# Mutating a minibinder against a Streptomyces ATP/GTP-binding protein

The target is an ATP/GTP-binding protein from Streptomyces, or possibly one domain of it.

Target sequence: MSAAAAAPRTATAPPTVWEPGSVIVLVGPPASGKSTWTSARFPPSARVSLDFFRGMLTDSEADQGASEEALALRALVLEGRLRRARTTVCDSTSIEAAARADLLARAHAHGRPVAAVRFDTPLEECLARNAARERTVPEGVVRAMHTALPTVEELYAEGFTAVHHPGDTTP

Starting binder sequence: MEEISEELKERIKELVEFLIKVLKKMGKLDSVSDEELKEFIDYYMDNLRKNYGEYYSDEELEKGREYFKELFEELKNQ

Modelled complex:
Amino acid sequence: MSAAAAAPRTATAPPTVWEPGSVIVLVGPPASGKSTWTSARFPPSARVSLDFFRGMLTDSEADQGASEEALALRALVLEGRLRRARTTVCDSTSIEAAARADLLARAHAHGRPVAAVRFDTPLEECLARNAARERTVPEGVVRAMHTALPTVEELYAEGFTAVHHPGDTTP
Amino acid sequence: MEEISEELKERIKELVEFLIKVLKKMGKLDSVSDEELKEFIDYYMDNLRKNYGEYYSDEELEKGREYFKELFEELKNQ
């Protein structure tokens, strides 16, 4: 009887139209195509990142107190978008389960769908793309993060209502 | 001498535990070189500075690198 346990669920294609208020969590190693995928599909206002809010607060000028305020602002903006059923893409959470759990809890508190987009780009491709960037990640770190990529089954077990592959690496 | 905050220690502990888990999965825990370890430490501590740098002084983060290395050596043997 236990041998009849359901086969592991697979990643599905991402929807063309997201349910209002969706939280989309990007999961993938460095140089896996997350930024390209996101920029082709979402305006900057839908992307929640610490760097964006720090730039917003400092106007590109040095302001030594901005990181605490940027974190608070990021939390407030995500909360506001959740309340208003605005879809949000979170690209600052990658492979750490604790970071994903925080986003899941926030989406859950508002009854919003939460999806993962899992970038399973082959390791060799990640390494080649990384080596071509102006700011590279050490190869050993890329390998470690690729190894740490959660499986589709692990993501569903964490409570994501959908797990998507990115589809075509181009828009 | 400036001490590392308990918050930073906890963040570093989480990173060390993650790194050990990943290295075990890769079959490399016992073979990681000092240079490879330094690359991991530099990467994670640089990301910590980037994301939380206004919460930690440069001196505290430098002590954090030492703490990371010491904790890694301690925990990998458990």
């Amino acid at each position: 009887m236990s041998a009849a346990a359901a086969a592991p669920r697979t990643a599905t294609a991402p929807p063309t139209v997201w349910e209002p208020g969706s939280v989309i969590v990007l999961v993938g190693p460095p140089a896996s195509g997350k930024s390209t995928w996101t920029s082709a599909r979402f305006p900057p206002s839908a992307r929640v990142s610490l760097d964006f809010f720090r730039g917003m607060l400092t106007d590109s000028e040095a302001d030594q107190g901005a990181s605490e305020e940027a974190l608070a602002l990021r939390a407030l903006v995500l909360e506001g978008r959740l309340r208003r059923a605005r879809t949000t893409v979170c690209d600052s959470t990658s492979i750490e389960a604790a970071a994903r759990a925080d986003l899941l809890a926030r989406a859950h508190a508002h009854g919003r769908p939460v999806a993962a987009v899992r970038f399973d780009t082959p390791l060799e491709e990640c390494l080649a793309r990384n080596a071509a960037r102006e700011r590279t990640v050490p190869e050993g770190v890329v390998r470690a993060m690729h190894t740490a990529l959660p499986t589709v089954e692990e993501l569903y077990a964490e409570g994501f209502t959908a797990v998507h592959h990115p589809g075509d690496t181009t828009p | 001498m400036e001490e590392i905050s308990e918050e930073l220690k906890e963040r570093i502990k989480e990173l060390v535990e993650f790194l050990i888990k990943v290295l075990k999965k890769m079959g490399k825990l016992d073979s990681v070189s000092d240079e490879e370890l330094k690359e991991f430490i530099d990467y994670y501590m640089d990301n910590l500075r980037k994301n939380y740098g206004e919460y930690y002084s440069d001196e505290e983060l430098e002590k954090g690198r030492e703490y990371f290395k010491e904790l890694f050596e301690e925990l990998k043997n458990q």

Every structure here is predicted, and every binding outcome is computed from those structures rather than measured.

## Val22→Leu + Phe40→Leu + Tyr52→Arg

Predicted binding with Val22→Leu + Phe40→Leu + Tyr52→Arg worsens sharply. In the starting binder, which is the first template, Val22 in helix 1 rests against target Ala144 and Thr147. In helix 2, Phe40 covers target Gly140, Val141 and Ala144, and Tyr52 meets target Leu71.

The candidate cannot be placed reliably on the target and is dropped. Losing a ring over small nonpolar residues could hurt, as could putting a charge beside a leucine, but the mutations' effects cannot be separated.

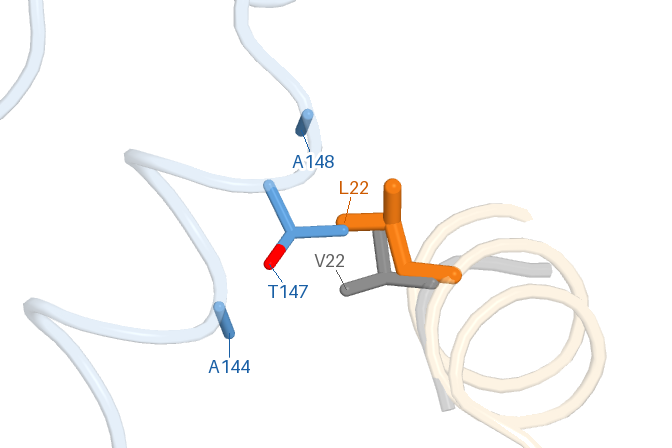
Val22→Leu overlaid on the template's pose, with the old side chain gray, the new one orange, and target Ala144, Thr147 and Ala148 blue. These views use one predicted model apiece and draw its polar contacts as dashes; the discussion ignores those that don't recur across predictions.

## Leu23→Phe

The Leu23→Phe candidate's computed affinity seems about the same as the template's. Neither side chain at this helix 1 position keeps a contact with the target. Elsewhere, binder Lys50 is no longer near the similarly charged target Arg135, with no evident benefit. The template keeps Leu23.

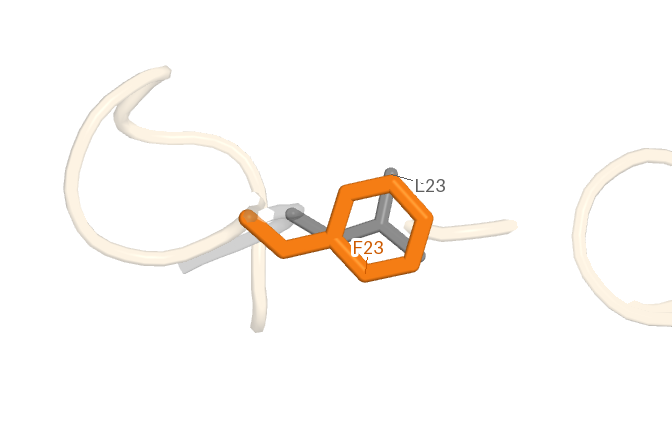
Leu23→Phe, with no target residue near enough to draw.

## Tyr43→Leu

With Tyr43→Leu, binding is expected to fall far below the template's. Binder Tyr43, in helix 2, lies on a hydrophobic patch formed by target Val137, Val141 and Met145, whereas the leucine candidate finds no dependable pose. Leucine is nonpolar too, so the likely shortfall is the reach and broad face of tyrosine. Tyr43 stays.

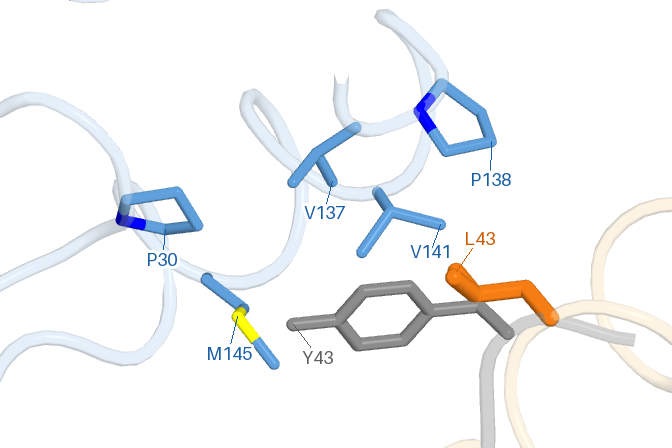
Tyr43→Leu overlaid on the template's pose, beside target Pro30, Val137, Pro138, Val141 and Met145.

## Tyr43→Phe + Tyr52→Phe + Tyr55→Phe

Modelled binding with Tyr43→Phe + Tyr52→Phe + Tyr55→Phe worsens. In the template's helix 2, Tyr43 sits on the patch around target Val141, Tyr52 touches target Leu71, and Tyr55 touches target Glu68 and Leu71. Each mutation keeps the ring and removes its hydroxyl.

At least one hydroxyl may matter, but the template's contacts show no hydrogen bond from them to the target, and the candidate's placement is too uncertain to explain the loss. The template is unchanged.

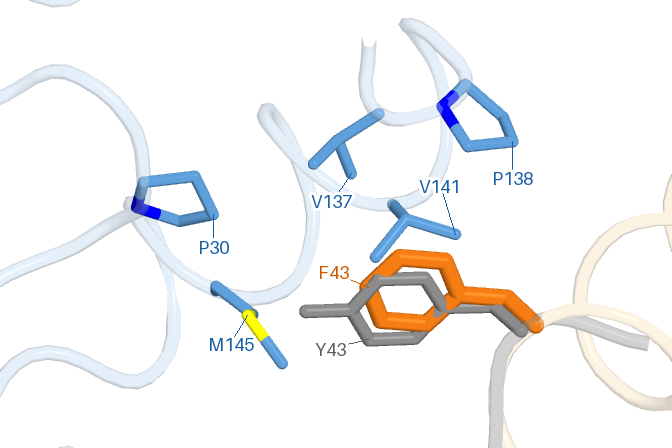
Tyr43→Phe overlaid on the template's pose, beside target Pro30, Val137, Pro138, Val141 and Met145.

## Phe18→Ile + Phe40→Ala + Glu54→Leu

The Phe18→Ile + Phe40→Ala + Glu54→Leu candidate's predicted affinity is far lower than the template's. Binder Phe18, in helix 1, normally nestles against target Ile95, Glu96 and Ala148. In helix 2, Phe40 covers target Gly140, Val141 and Ala144, while Glu54 lies along target Gly65 and Ser67.

No trustworthy complex emerges, and the candidate is dropped. Removing both rings probably strips away buried surface, and leucine may suit the polar site poorly, though no single mutation can be blamed.

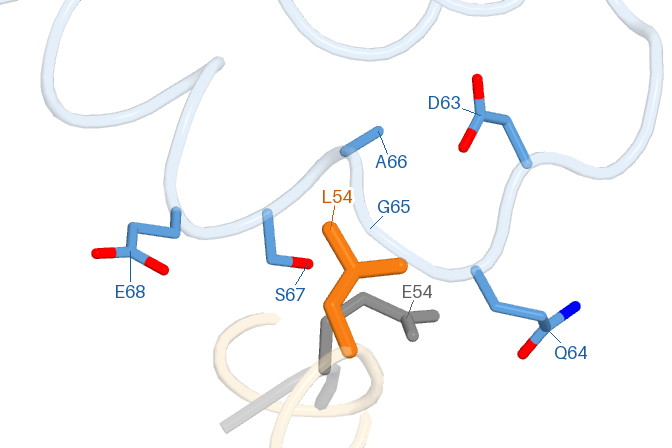
Glu54→Leu overlaid on the template's pose, with target residues Asp63 through Glu68.

## Tyr52→Trp

Once Tyr52→Trp is made, binding is expected to decrease relative to the template. The helix 2 tyrosine leans on target Leu71, but with tryptophan the binder's position becomes uncertain. The larger indole may not fit the space beside that leucine. Tyr52 is retained.

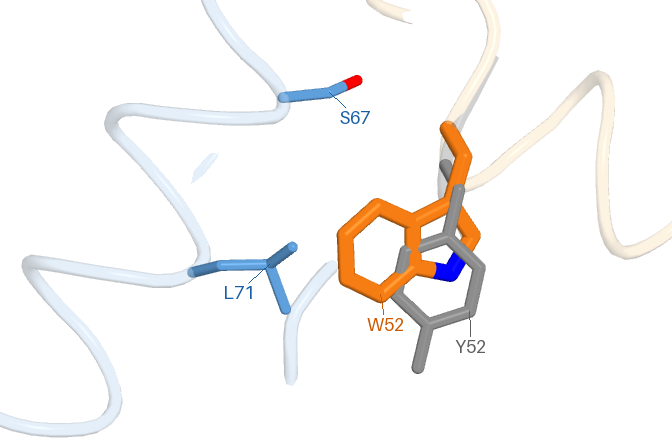
Tyr52→Trp overlaid on the template's pose, near target Ser67 and Leu71.

## Lys50→Leu

Computed binding with Lys50→Leu holds. Binder Lys50, in helix 2, forms a salt bridge with target Asp51 and a backbone hydrogen bond to target Arg54, but also lies near the positive target Arg135. Leucine instead presses against target Arg54 and Gln64, and its backbone bonds to target Ser67. Binder Tyr44 also gains contact with target Met145.

New packing and relief from repulsion plausibly offset the lost salt bridge. The template keeps Lys50.

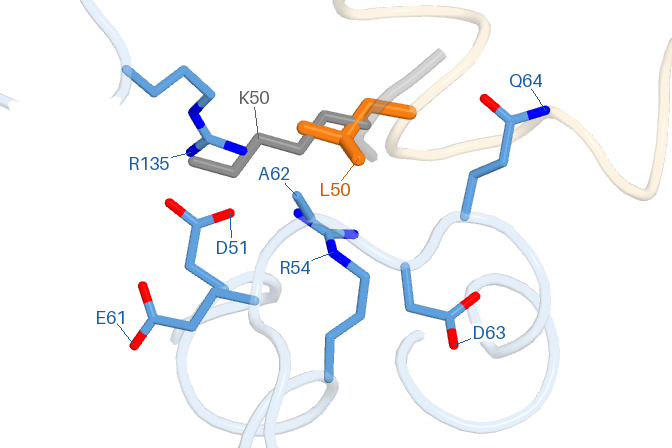
Lys50→Leu among target residues including Asp51, Arg54, Gln64 and Arg135.

## Tyr55→Phe

The Tyr55→Phe candidate's modelled affinity appears to match the template's. The helix 2 ring stays on target Leu71 while losing touch with target Glu68. This hydroxyl thus seems dispensable, which suggests that the earlier triple phenylalanine loss involves binder position 43 or 52. The template stays as it is.

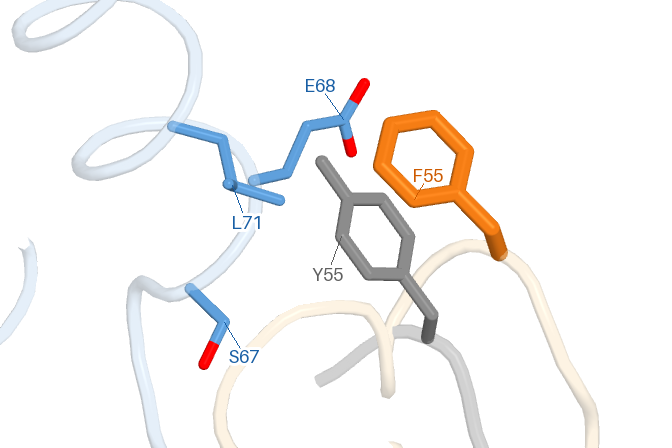
Tyr55→Phe beside target Ser67, Glu68 and Leu71.

## Asn51→Asp + Glu54→Asp + Tyr55→Phe

With Asn51→Asp + Glu54→Asp + Tyr55→Phe, binding is expected to increase over the template. All three lie in helix 2. Binder Asp51 touches target Leu50, as the asparagine does, and Phe55 keeps the tyrosine's contacts with target Glu68 and Leu71. Binder Asp54 remains against target Gly65 and Ser67 and adds hydrogen bonds to the backbone of target Ser67 and Glu68. Binder Lys50 also leaves the vicinity of target Arg135.

Target Ser67 and Glu68 begin a helix, where exposed backbone NH groups suit a short carboxylate. Such capping may outweigh the nearby negative charges of target Glu68 and Glu69, although neither aspartate is tested alone. This candidate becomes the template.

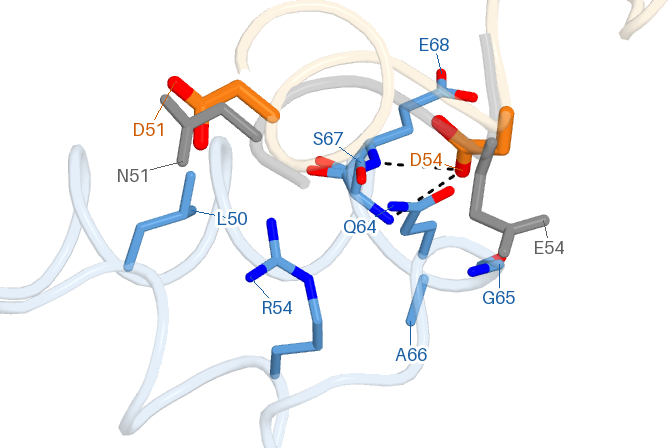
Glu54→Asp and Asn51→Asp, with target Leu50, Arg54 and Gln64 through Glu68.

## Leu23→Phe

Predicted binding with Leu23→Phe improves on the updated template. Position 23 still makes no lasting contact with the target, and the differences appear in helix 2. The backbone of binder Gly53 now bonds to target Ser67, and binder Lys50 lies against target Arg54 despite their like charges.

The larger ring may adjust how the binder's helices sit together. Since the same mutation is neutral in the starting binder, its effect seems to depend on the surrounding sequence. Phe23 is carried forward.

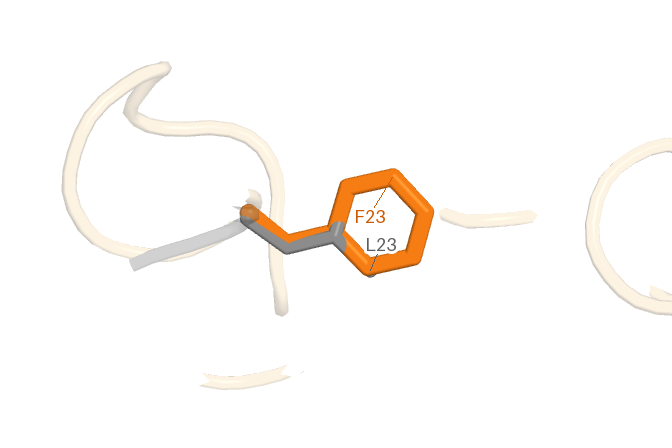
Leu23→Phe, with no target residue in drawing range.

## Tyr44→Phe

The Tyr44→Phe candidate's computed affinity is higher than the template's. In the template, Tyr44 of helix 2 rests on target Met145. Phenylalanine only grazes target Glu96 and Met145, but binder Phe18 now reaches that methionine. Removing the hydroxyl may let the rings settle better around this nonpolar side chain. Phe44 joins the template.

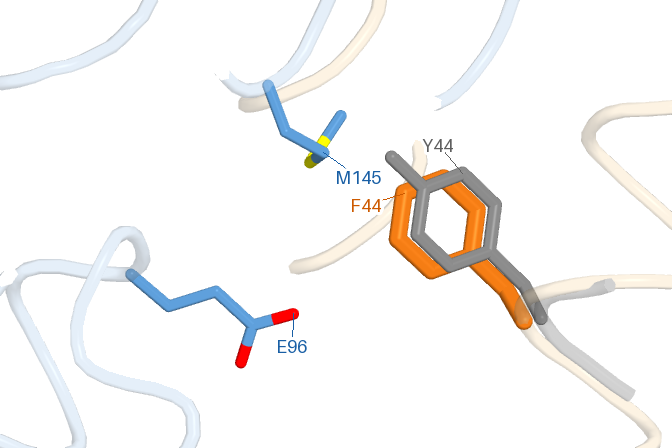
Tyr44→Phe near target Glu96 and Met145.

## Glu14→Ala

After Glu14→Ala, binding is expected to stay level with the template. Binder Glu14, in helix 1, only brushes target Ala98, and alanine has no persistent contact. This peripheral side chain apparently contributes little. The template keeps Glu14.

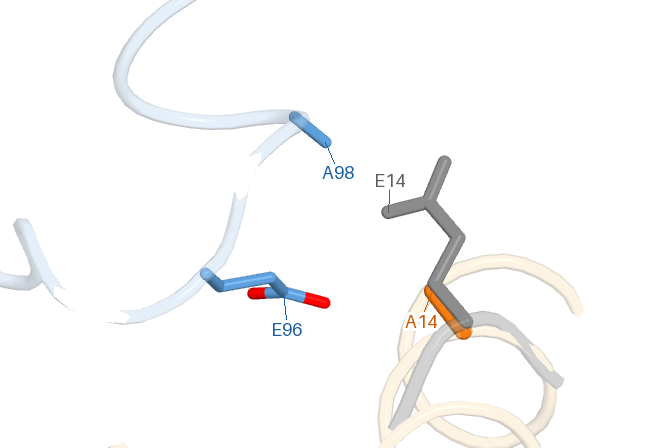
Glu14→Ala near target Glu96 and Ala98.

## Lys28→Glu

Modelled binding with Lys28→Glu worsens. This binder loop position has no stable target contact with either residue. Farther away, a backbone hydrogen bond to target Ser67 is lost from binder Asp54 and gained by binder Lys50. The charge reversal might act through long-range electrostatics or loop shape, but direct contacts do not explain the result. Lys28 stays.

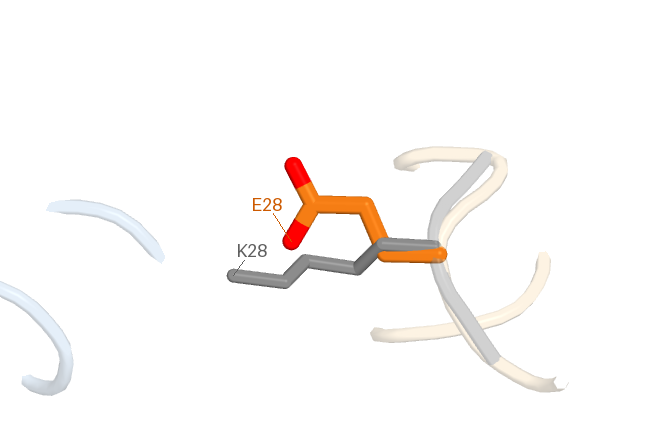
Lys28→Glu, with no target residue close enough to show.

## Ile12→Val + Tyr52→Phe + Glu70→Lys

The Ile12→Val + Tyr52→Phe + Glu70→Lys candidate's predicted affinity is lower than the template's. Binder positions 12, in helix 1, and 70, in helix 3, do not engage the target before or after, and Phe52 keeps the contact with target Leu71. However, binder Lys50 stops packing against target Arg54. Binder Asp51 loses both its contact with target Leu50 and the salt bridge to target Arg54 that it makes in the current template.

Loosening this cluster could account for the decline, though the responsible mutation is not isolated. None of the three is kept.

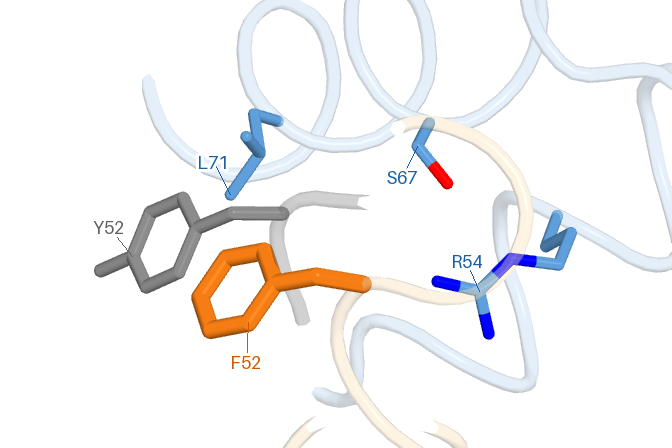
Tyr52→Phe with target Arg54, Ser67 and Leu71.

## Glu39→Tyr

With Glu39→Tyr, binding is expected to drop steeply relative to the template. Binder Glu39, in helix 2, just skims target Pro138 and Val141. Tyrosine packs against both and against target Val137, but the binder adopts a different pose. The bulky ring may gain its local contacts at the expense of the wider interface. Glu39 is retained.

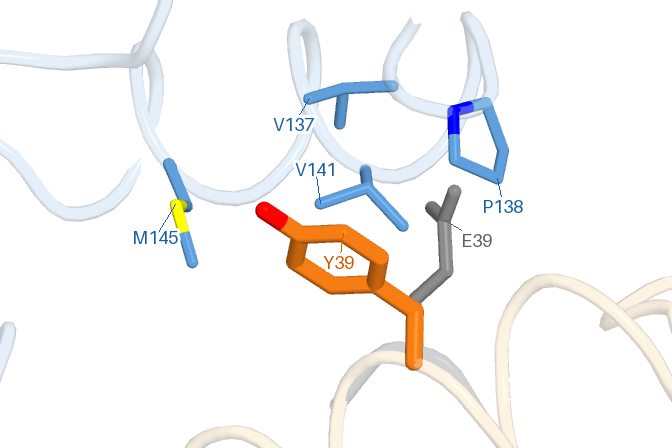
Glu39→Tyr, with the template binder overlaid on the new pose, beside target Val137, Pro138, Val141 and Met145.

## Leu23→Phe + Tyr44→Phe + Asn51→Asp + Glu54→Asp + Tyr55→Phe

The best design overall carries these five mutations. Its predicted binding is far better than the starting binder's, and its interface is modelled with confidence.

Final binder sequence: MEEISEELKERIKELVEFLIKVFKKMGKLDSVSDEELKEFIDYFMDNLRKDYGDFYSDEELEKGREYFKELFEELKNQ

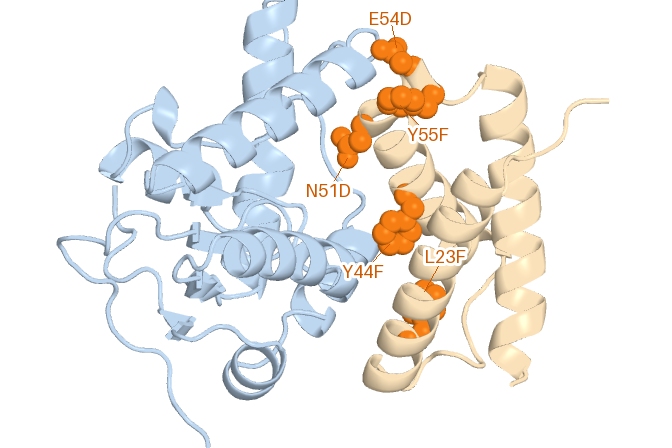
The whole final complex, with the target pale blue, the binder pale orange and side chains that differ from the start as orange spheres.

## What the predictions favor

The predictions favor aromatic cover for the target's hydrophobic surface. Binder Phe18 meets target Ile95, Met145 and Ala148, Phe40 meets target Gly140, Val141 and Ala144, and Tyr43 meets target Val137 and Val141. Of these, only Tyr43 is tested alone. Binder Val22 and Met26 add nonpolar packing on target Ala144, and binder Lys25 bonds to the backbone of target Thr147. Phenylalanine is favored at binder positions 23 and 44, apparently indirectly, and at 23 only after the helix 2 mutations.

On the more polar side, the favored combination has binder Asp54 bonding to the backbone of target Ser67 and Glu68, and binder Asp51 pairing with target Arg54. Target Leu71 is covered by binder Tyr52 and either tyrosine or phenylalanine at 55. Binder position 50 tolerates lysine or leucine in the starting sequence.

The predictions disfavor leucine at binder position 43, tryptophan at 52, tyrosine at 39 and glutamate at 28. Combinations that shrink Phe18 or Phe40, or replace Tyr52, also fare poorly.